Target, outer membrane lipoprotein BamD-like domain-containing protein: MKSILFLACIVLATGCSRKTDDQYYEDAVEAQKGQEDDEAIELFQEMIKEYPQSPRVPEALYALGSLFQDRKKDFPKAIEMYKRIGEQYPDHATASNALFMVGFINNNELKNVDAARAAYEEFLKKYPSSPLVESARFELANLGKEPAELLKSTEEQRTVR

Starting minibinder: MKEEILKELLKLAEKYADSPEELEEYKKNKNDPEYPYEFYRKKISKDPGPLQFIYQYIREEAEEEEEE

Predicted complex (target, then binder):
């Protein structure tokens, strides 16, 4: 198509190329793999700022959520990133995992059982075909329990209920 | 059955360990179910799927204790 070829030539001819959404994303992923956490966060944030309509935005939000959760231990920011996926991209492949993470962080890091319950119940309603359904049911049945209690909770689920 | 679960979890640990040193620590502790649980819990945002195998292991352990 002449228009596509013409546009590509114009972009190259008018000067310094800006990173595309794909270049931002791939550079951020490389920084994340290299454990350059601040660089990865900055690149994902810049990608979202420059390309708010990119089809990669949900994946970038999920990666930001993961970096805040695991690397920065900034659980409120991690939840914010994951919740944006569910609100803006409920049908995206990352959405079910993101909602699961909201439940997991609330229960295990913030000790907010009520918020965790709400997230897992929403997960089961919205994503009943997810491979994580049984994990979400297990988490719901064992909210607030320590790891040693988790080993006993399977017996309680089978015998009590 | 539990042996197969532990083997699958070890295979996944090769994928998710952040360094060869972390993988070696996993291997030393792979038969203590609390260790794989904590390992995958710390990496849950990368993939929450491996926790399903931990929950299955817990259920298998409980079933065997009841039969004895």
């Amino acid at each position: 198509m002449k228009s596509i070829l013409f546009l590509a030539c114009i972009v190259l001819a008018t000067g310094c190329s800006r990173k595309t959404d794909d270049q931002y994303y791939e550079d951020a992923v490389e920084a994340q793999k290299g454990q350059e956490d601040d660089e990865a966060i900055e690149l994902f944030q810049e990608m979202i700022k420059e390309y708010p309509q990119s089809p990669r935005v949900p994946e970038a939000l999920y990666a930001l959520g993961s970096l805040f959760q695991d690397r920065k231990k900034d659980f409120p920011k991690a939840i914010e990133m994951y919740k944006r996926i569910g609100e803006q991209y409920p049908d995206h492949a990352t959405a079910s995992n993101a909602l699961f993470m909201v439940g997991f962080i609330n229960n295990n890091e913030l000790k907010n059982v009520d918020a965790a319950r709400a997230a897992y119940e929403e997960f089961l309603k919205k994503y009943p075909s997810s491979p994580l359904v049984e994990s979400a049911r297990f988490e719901l049945a064992n909210l607030g329990k320590e790891p040693a209690e988790l080993l006993k909770s399977t017996e309680e689920q089978r015998t009590v209920r | 059955m539990k042996e197969e679960i532990l083997k699958e979890l070890l295979k996944l640990a090769e994928k998710y360990a952040d360094s060869p040193e972390e993988l070696e620590e996993y291997k030393k502790n792979k038969n203590d179910p609390e260790y794989p649980y904590e390992f995958y819990r710390k990496k849950i945002s990368k993939d929450p799927g491996p926790l399903q195998f931990i929950y299955q292991y817990i259920r298998e352990e409980a079933e065997e204790e009841e039969e004895e």

All structures and binding outcomes here are computed predictions, not measurements.

## Step 1: E34->L/I44->P

Against the starting design, the first reference, E34->L/I44->P is predicted to give a far poorer binder. In binder helix 3, E34 originally rests on target L151, and I44 on target M101 and F104. The mutant has no reliable placement, plausibly because proline disturbs the helix at this hydrophobic patch.

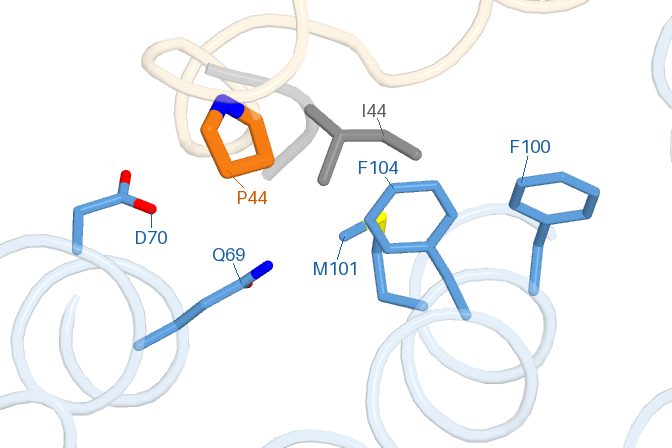
I44->P near target F100, M101 and F104, with the old side chain gray, the new one orange and target residues blue. In every panel, a dashed line is a polar contact in that particular model; some don't hold up in repeat predictions, and the text doesn't count them.

## Step 2: K30->E/I44->G/S45->F

Looking at K30->E/I44->G/S45->F, the predicted call is greatly reduced binding. Binder S45 normally hydrogen-bonds with target Y62, S66 and D70, while loop residue K30 has no steady partner. No dependable complex emerges. Losing either the serine hydroxyl or the I44 side chain could be responsible.

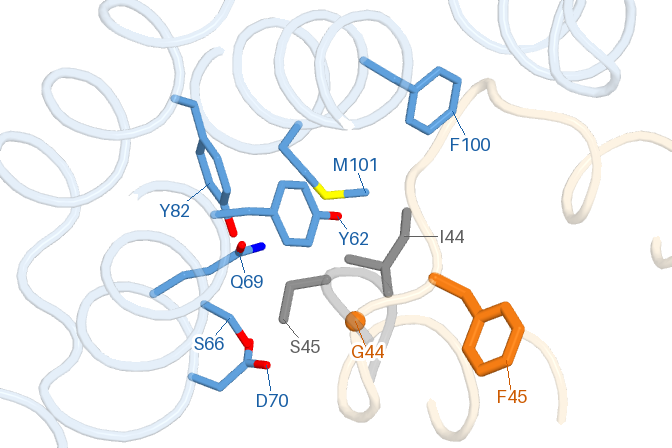
S45->F and I44->G, overlaid on the reference pose, near target Y62, S66, D70 and M101.

## Step 3: E34->L/G49->F

Note: E34->L/G49->F is expected to strengthen the complex. L34 keeps target L151 and adds A148 and K152. In binder helix 4, F49 lies against target P131, whereas glycine only grazes target L132. The binder shifts, bringing its P33, Y37 and Y55 onto target L151, A148 and P147 respectively, while Y37 leaves target L150. Added nonpolar packing probably helps, though neither mutation is isolated. This becomes the reference.

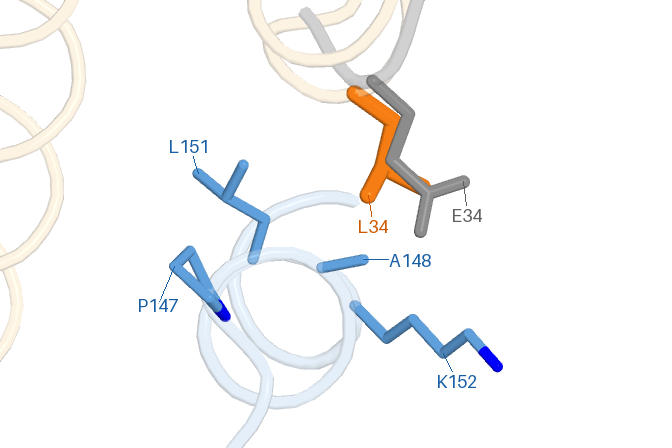
E34->L beside target P147, A148, L151 and K152.

## Step 4: Y37->I/Y55->Q

Due to Y37->I/Y55->Q, the modelled interaction is undermined. I37 loses target A148. Q55 hydrogen-bonds to target S135 and E139 but gives up tyrosine's packing against E139 and P147. The pose moves, and binder R41 trades its salt bridge with target E109 for a hydrogen bond to N108. The new polar contacts apparently cannot replace what is lost.

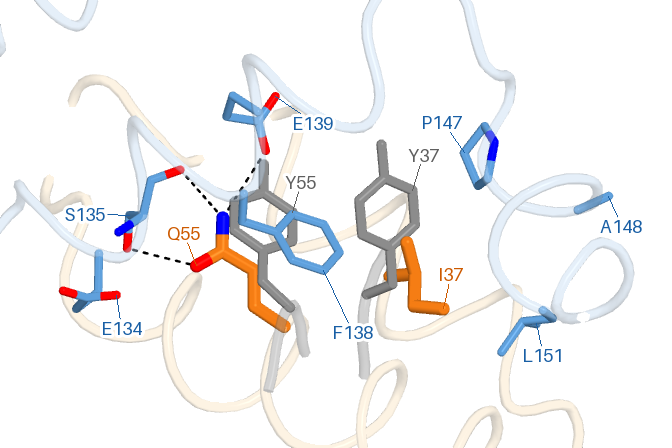
Y55->Q and Y37->I with target S135, F138, E139, P147 and L151.

## Step 5: D32->W/L34->W

It would seem that D32->W/L34->W leaves predicted affinity far lower. In the reference, loop residue D32 has no stable contact and L34 fits against target A148, L151 and K152. The mutant cannot be placed with confidence; tryptophan may be too bulky for the leucine's site.

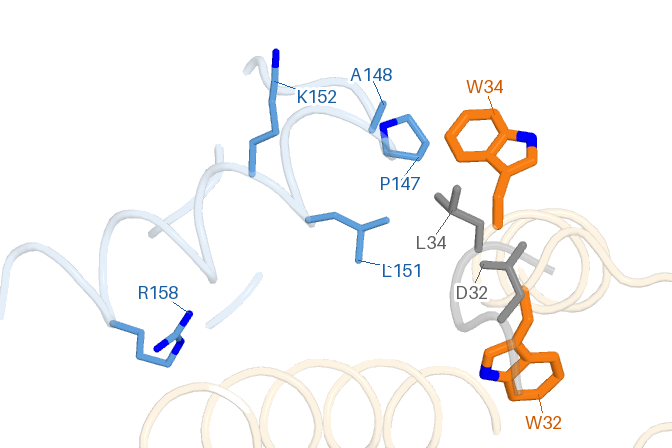
L34->W and D32->W near target A148, L151, K152 and R158.

## Step 6: N31->H/D32->T/E61->A

When N31->H/D32->T/E61->A is applied, binding is expected to weaken sharply. Binder loop positions 31 and 32 make no steady contact before or after, and A61 loses glutamate's packing against target T154. Binder L34 exchanges target K152 for P147, while binder Y37 and Y55 lose target A148 and P147 respectively. These modest changes do not readily explain so large a drop.

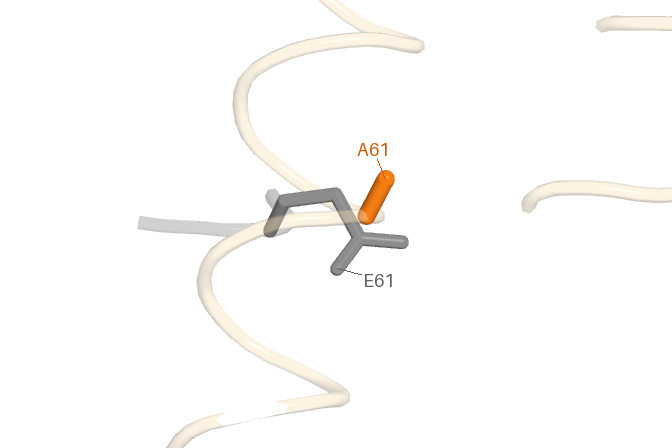
E61->A, with the old binder overlaid on the new pose and no target residue near enough to draw.

## Step 7: I44->G/F49->R

Against the reference, I44->G/F49->R is predicted to make a much poorer binder. Glycine removes the side chain covering target M101 and F104, and arginine replaces the ring on target P131 with a charged group. Either could explain why no convincing pose remains.

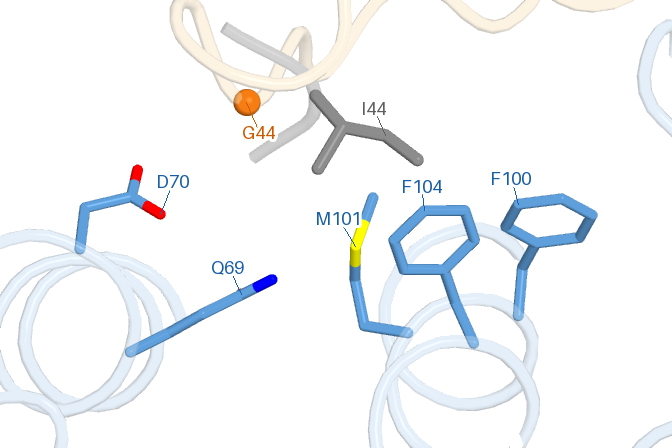
I44->G, overlaid on the reference pose, near target F100, M101 and F104.

## Step 8: D32->Q/I44->S

The predicted call on D32->Q/I44->S is a steep reduction in binding, and the bound arrangement is uncertain. D32 has no steady contact to lose, so suspicion falls on S44, which is small and polar for a site facing target M101 and F104.

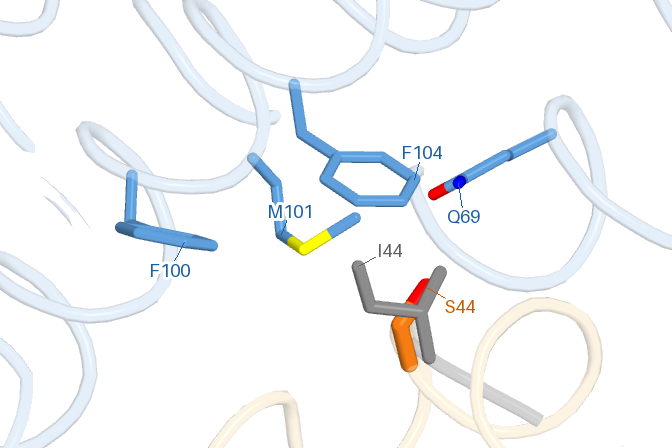
I44->S beside target Q69, F100, M101 and F104.

## Step 9: P33->D/R59->I

Note: P33->D/R59->I is expected to leave binding about unchanged. D33 gives up proline's contact with target L151 and sits near the like-charged target E155. I59 settles against target F138, which arginine only brushes, and binder L34 loses target K152. Gains and losses may cancel. The step 3 reference stays.

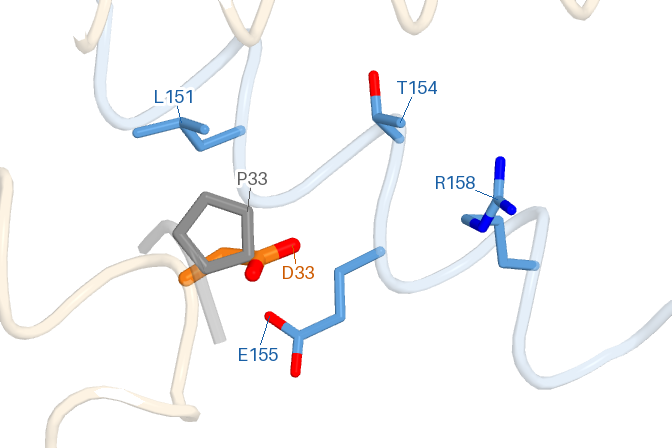
P33->D near target L151, T154, E155 and R158.

## Step 10: P33->Q/S45->F

Due to P33->Q/S45->F, the computed interaction is severely undermined. The reference has P33 on target L151 and S45 bonded to target Y62, S66 and D70; the mutant has no trustworthy pose. As in step 2, phenylalanine may crowd this polar site, though it again comes with another change.

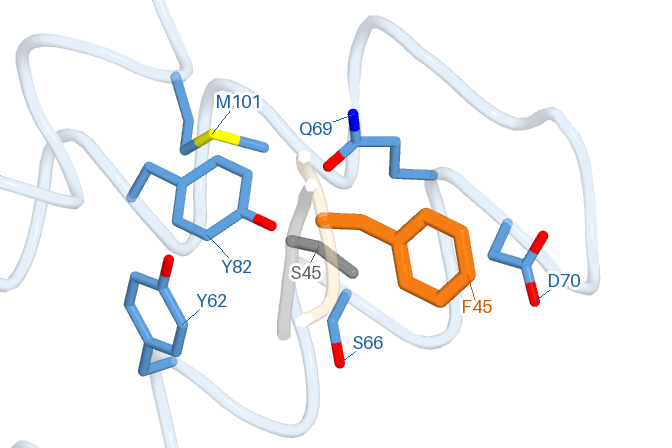
S45->F among target Y62, S66, Q69, D70 and Y82.

## Step 11: R41->K/L51->K

R41->K/L51->K would seem to leave modelled affinity much lower. Beforehand, R41 forms a salt bridge with target E109 and L51 skims target F104; afterwards, the binder finds no reliable position. The shorter K41 may bridge less well, or K51 may put a charge in nonpolar surroundings.

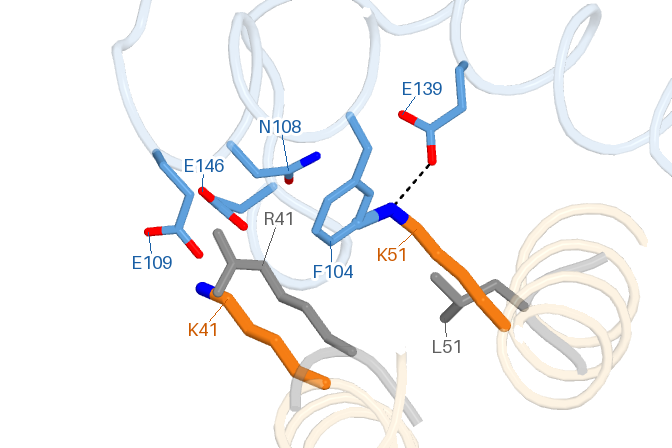
R41->K and L51->K with target F104, N108, E109 and E139.

## Step 12: D32->Y/Y55->M

With D32->Y/Y55->M applied, predicted binding weakens greatly, and no clear pose results. D32 has no regular partner, but Y55 lies against target S135, F138, E139 and P147 and hydrogen-bonds to E139. Methionine offers neither ring nor hydroxyl, making it the likelier cause.

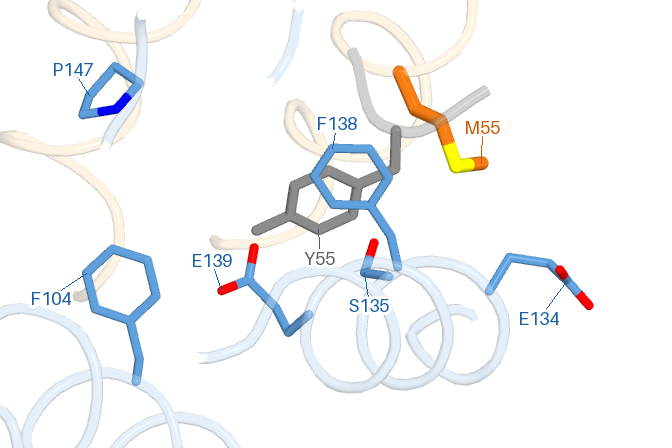
Y55->M near target S135, F138, E139 and P147.

## Step 13: L34->I/L51->M/Y55->T

Against the reference, L34->I/L51->M/Y55->T is predicted to yield a poorer binder. I34 keeps target L151 but swaps A148 and K152 for E155. M51 gains a backbone hydrogen bond with target S135; T55 also bonds to S135 but loses target E139 and P147. Elsewhere, binder Y37 leaves target A148, binder R41 loses its salt bridge, and binder S45 its bond to target Y62. As in step 4, bonding to S135 appears insufficient compensation.

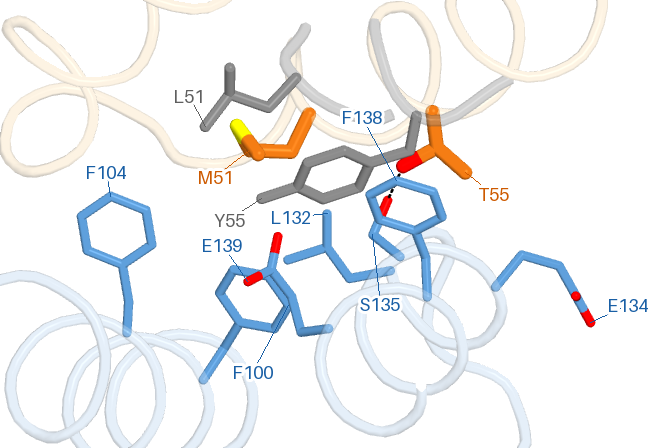
Y55->T and L51->M with target F104, S135, F138 and E139.

## Step 14: R59->K/E66->A/E68->Q

Looking at R59->K/E66->A/E68->Q, the predicted call is enhanced binding. K59 rests against target F138, whereas arginine only grazes E134 and F138. Binder positions 66 and 68 lack steady contacts in both designs. Lysine's aliphatic stem or the less negative tail may help; the contacts cannot separate them. All three mutations enter the reference.

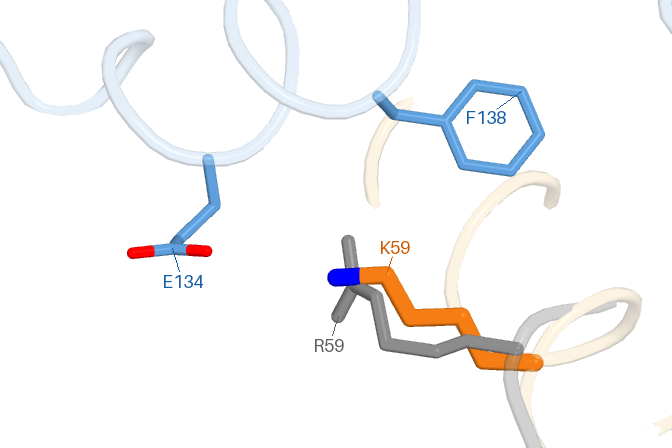
R59->K beside target E134 and F138.

## Step 15: E14->K/I44->V

Note: E14->K/I44->V is expected to leave the complex about as strong. Position 14, in binder helix 1, has no steady contact either way. V44 preserves packing with target M101 and F104, suggesting that a smaller branched hydrophobe suffices. The reference stays.

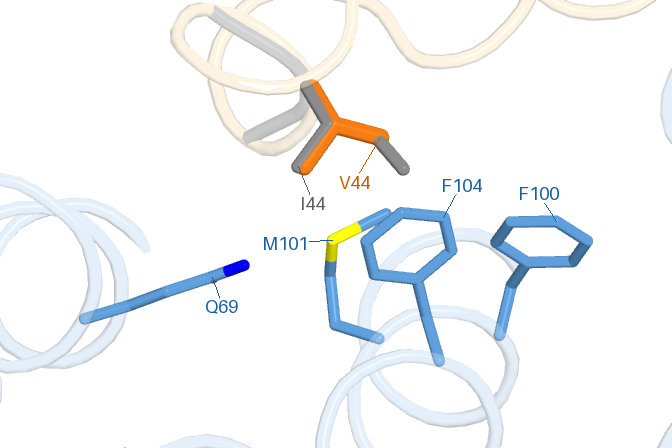
I44->V near target Q69, F100, M101 and F104.

## Step 16: I44->V/Q52->F

Due to I44->V/Q52->F, the predicted interaction is reinforced. V44 again holds target M101 and F104. F52 lies against target E134, whereas glutamine only skims target P131 and S135. Since valine appears neutral in step 15, the gain probably comes from the ring's broader packing surface. Both mutations carry forward.

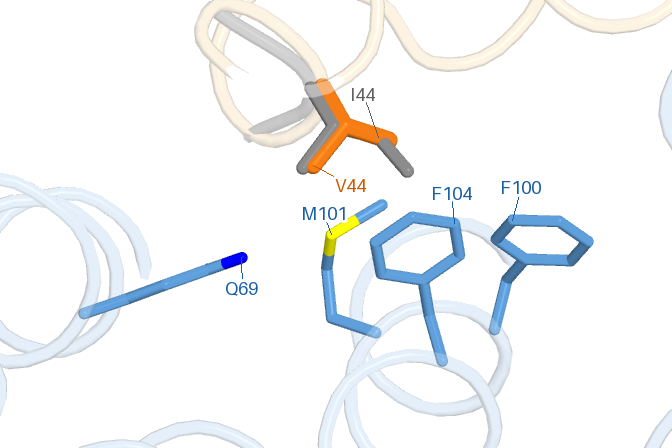
I44->V with target F100, M101 and F104.

## Step 17: F49->L/Y55->F

It would seem that F49->L/Y55->F leaves computed affinity far lower. L49 meets target L132 instead of P131. F55 touches target F138 and P147 but loses S135 and the E139 hydrogen bond. Binder P48, Y57 and I58 also lose target N97, L151 and F138 respectively. The missing hydroxyl is a plausible cause, though F49->L may contribute.

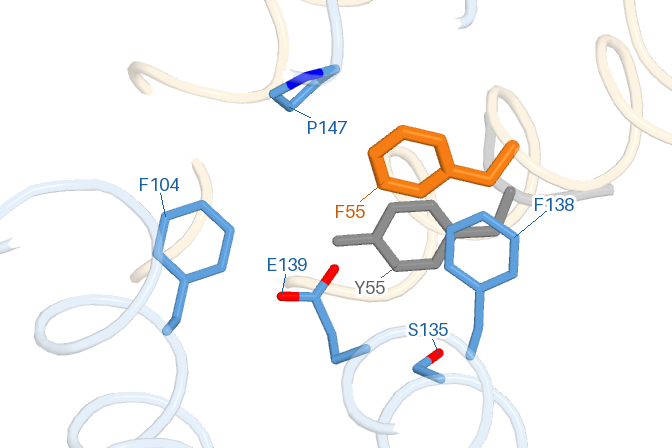
Y55->F near target S135, F138, E139 and P147.

## Final design

The best design is the step 16 reference, carrying E34->L/I44->V/G49->F/Q52->F/R59->K/E66->A/E68->Q. It is predicted to bind far better than the start, with a confidently modelled interface.

Final sequence: MKEEILKELLKLAEKYADSPEELEEYKKNKNDPLYPYEFYRKKVSKDPFPLFFIYQYIKEEAEEEAEQ

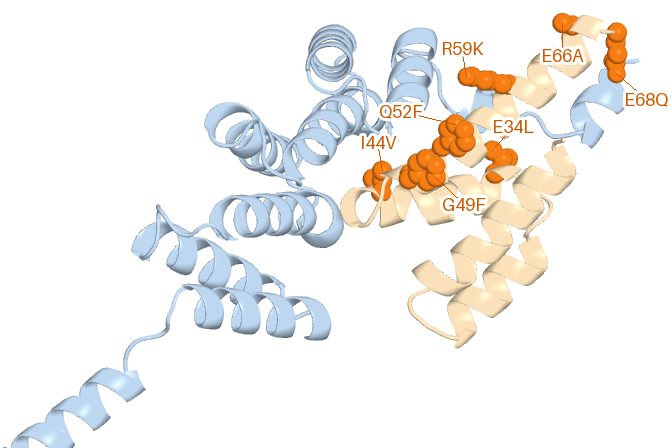
The final complex, with the target pale blue, the binder pale orange and side chains that differ from the start as orange spheres.

## What the target wants

The predictions favor nonpolar packing from binder helices 3 and 4, held by a few polar contacts. Because mutations come in groups, individual preferences are inferences.

On helix 3, they favor leucine at 34 and tyrosine at 37 against target P147, A148 and L151, and arginine at 41 for target E109. Position 44 suits isoleucine or valine on target M101 and F104, and 45 suits a small hydrogen-bonding serine for target Y62, S66 and D70.

On helix 4, they favor phenylalanines at 49 and 52 for target P131 and E134, leucine at 51 by target F104, tyrosine at 55 for packing and the bond to target E139, and lysine at 59 on target F138. Binder P48, Y57 and I58 also pack at the interface but are untested.

Designs fare worse in the predictions with glycine, serine or proline at 44, phenylalanine at 45, tryptophans at 32 and 34, lysines at 41 and 51, or any tested replacement of Y55. The drop with N31->H/D32->T/E61->A warns that peripheral positions are not automatically safe to change.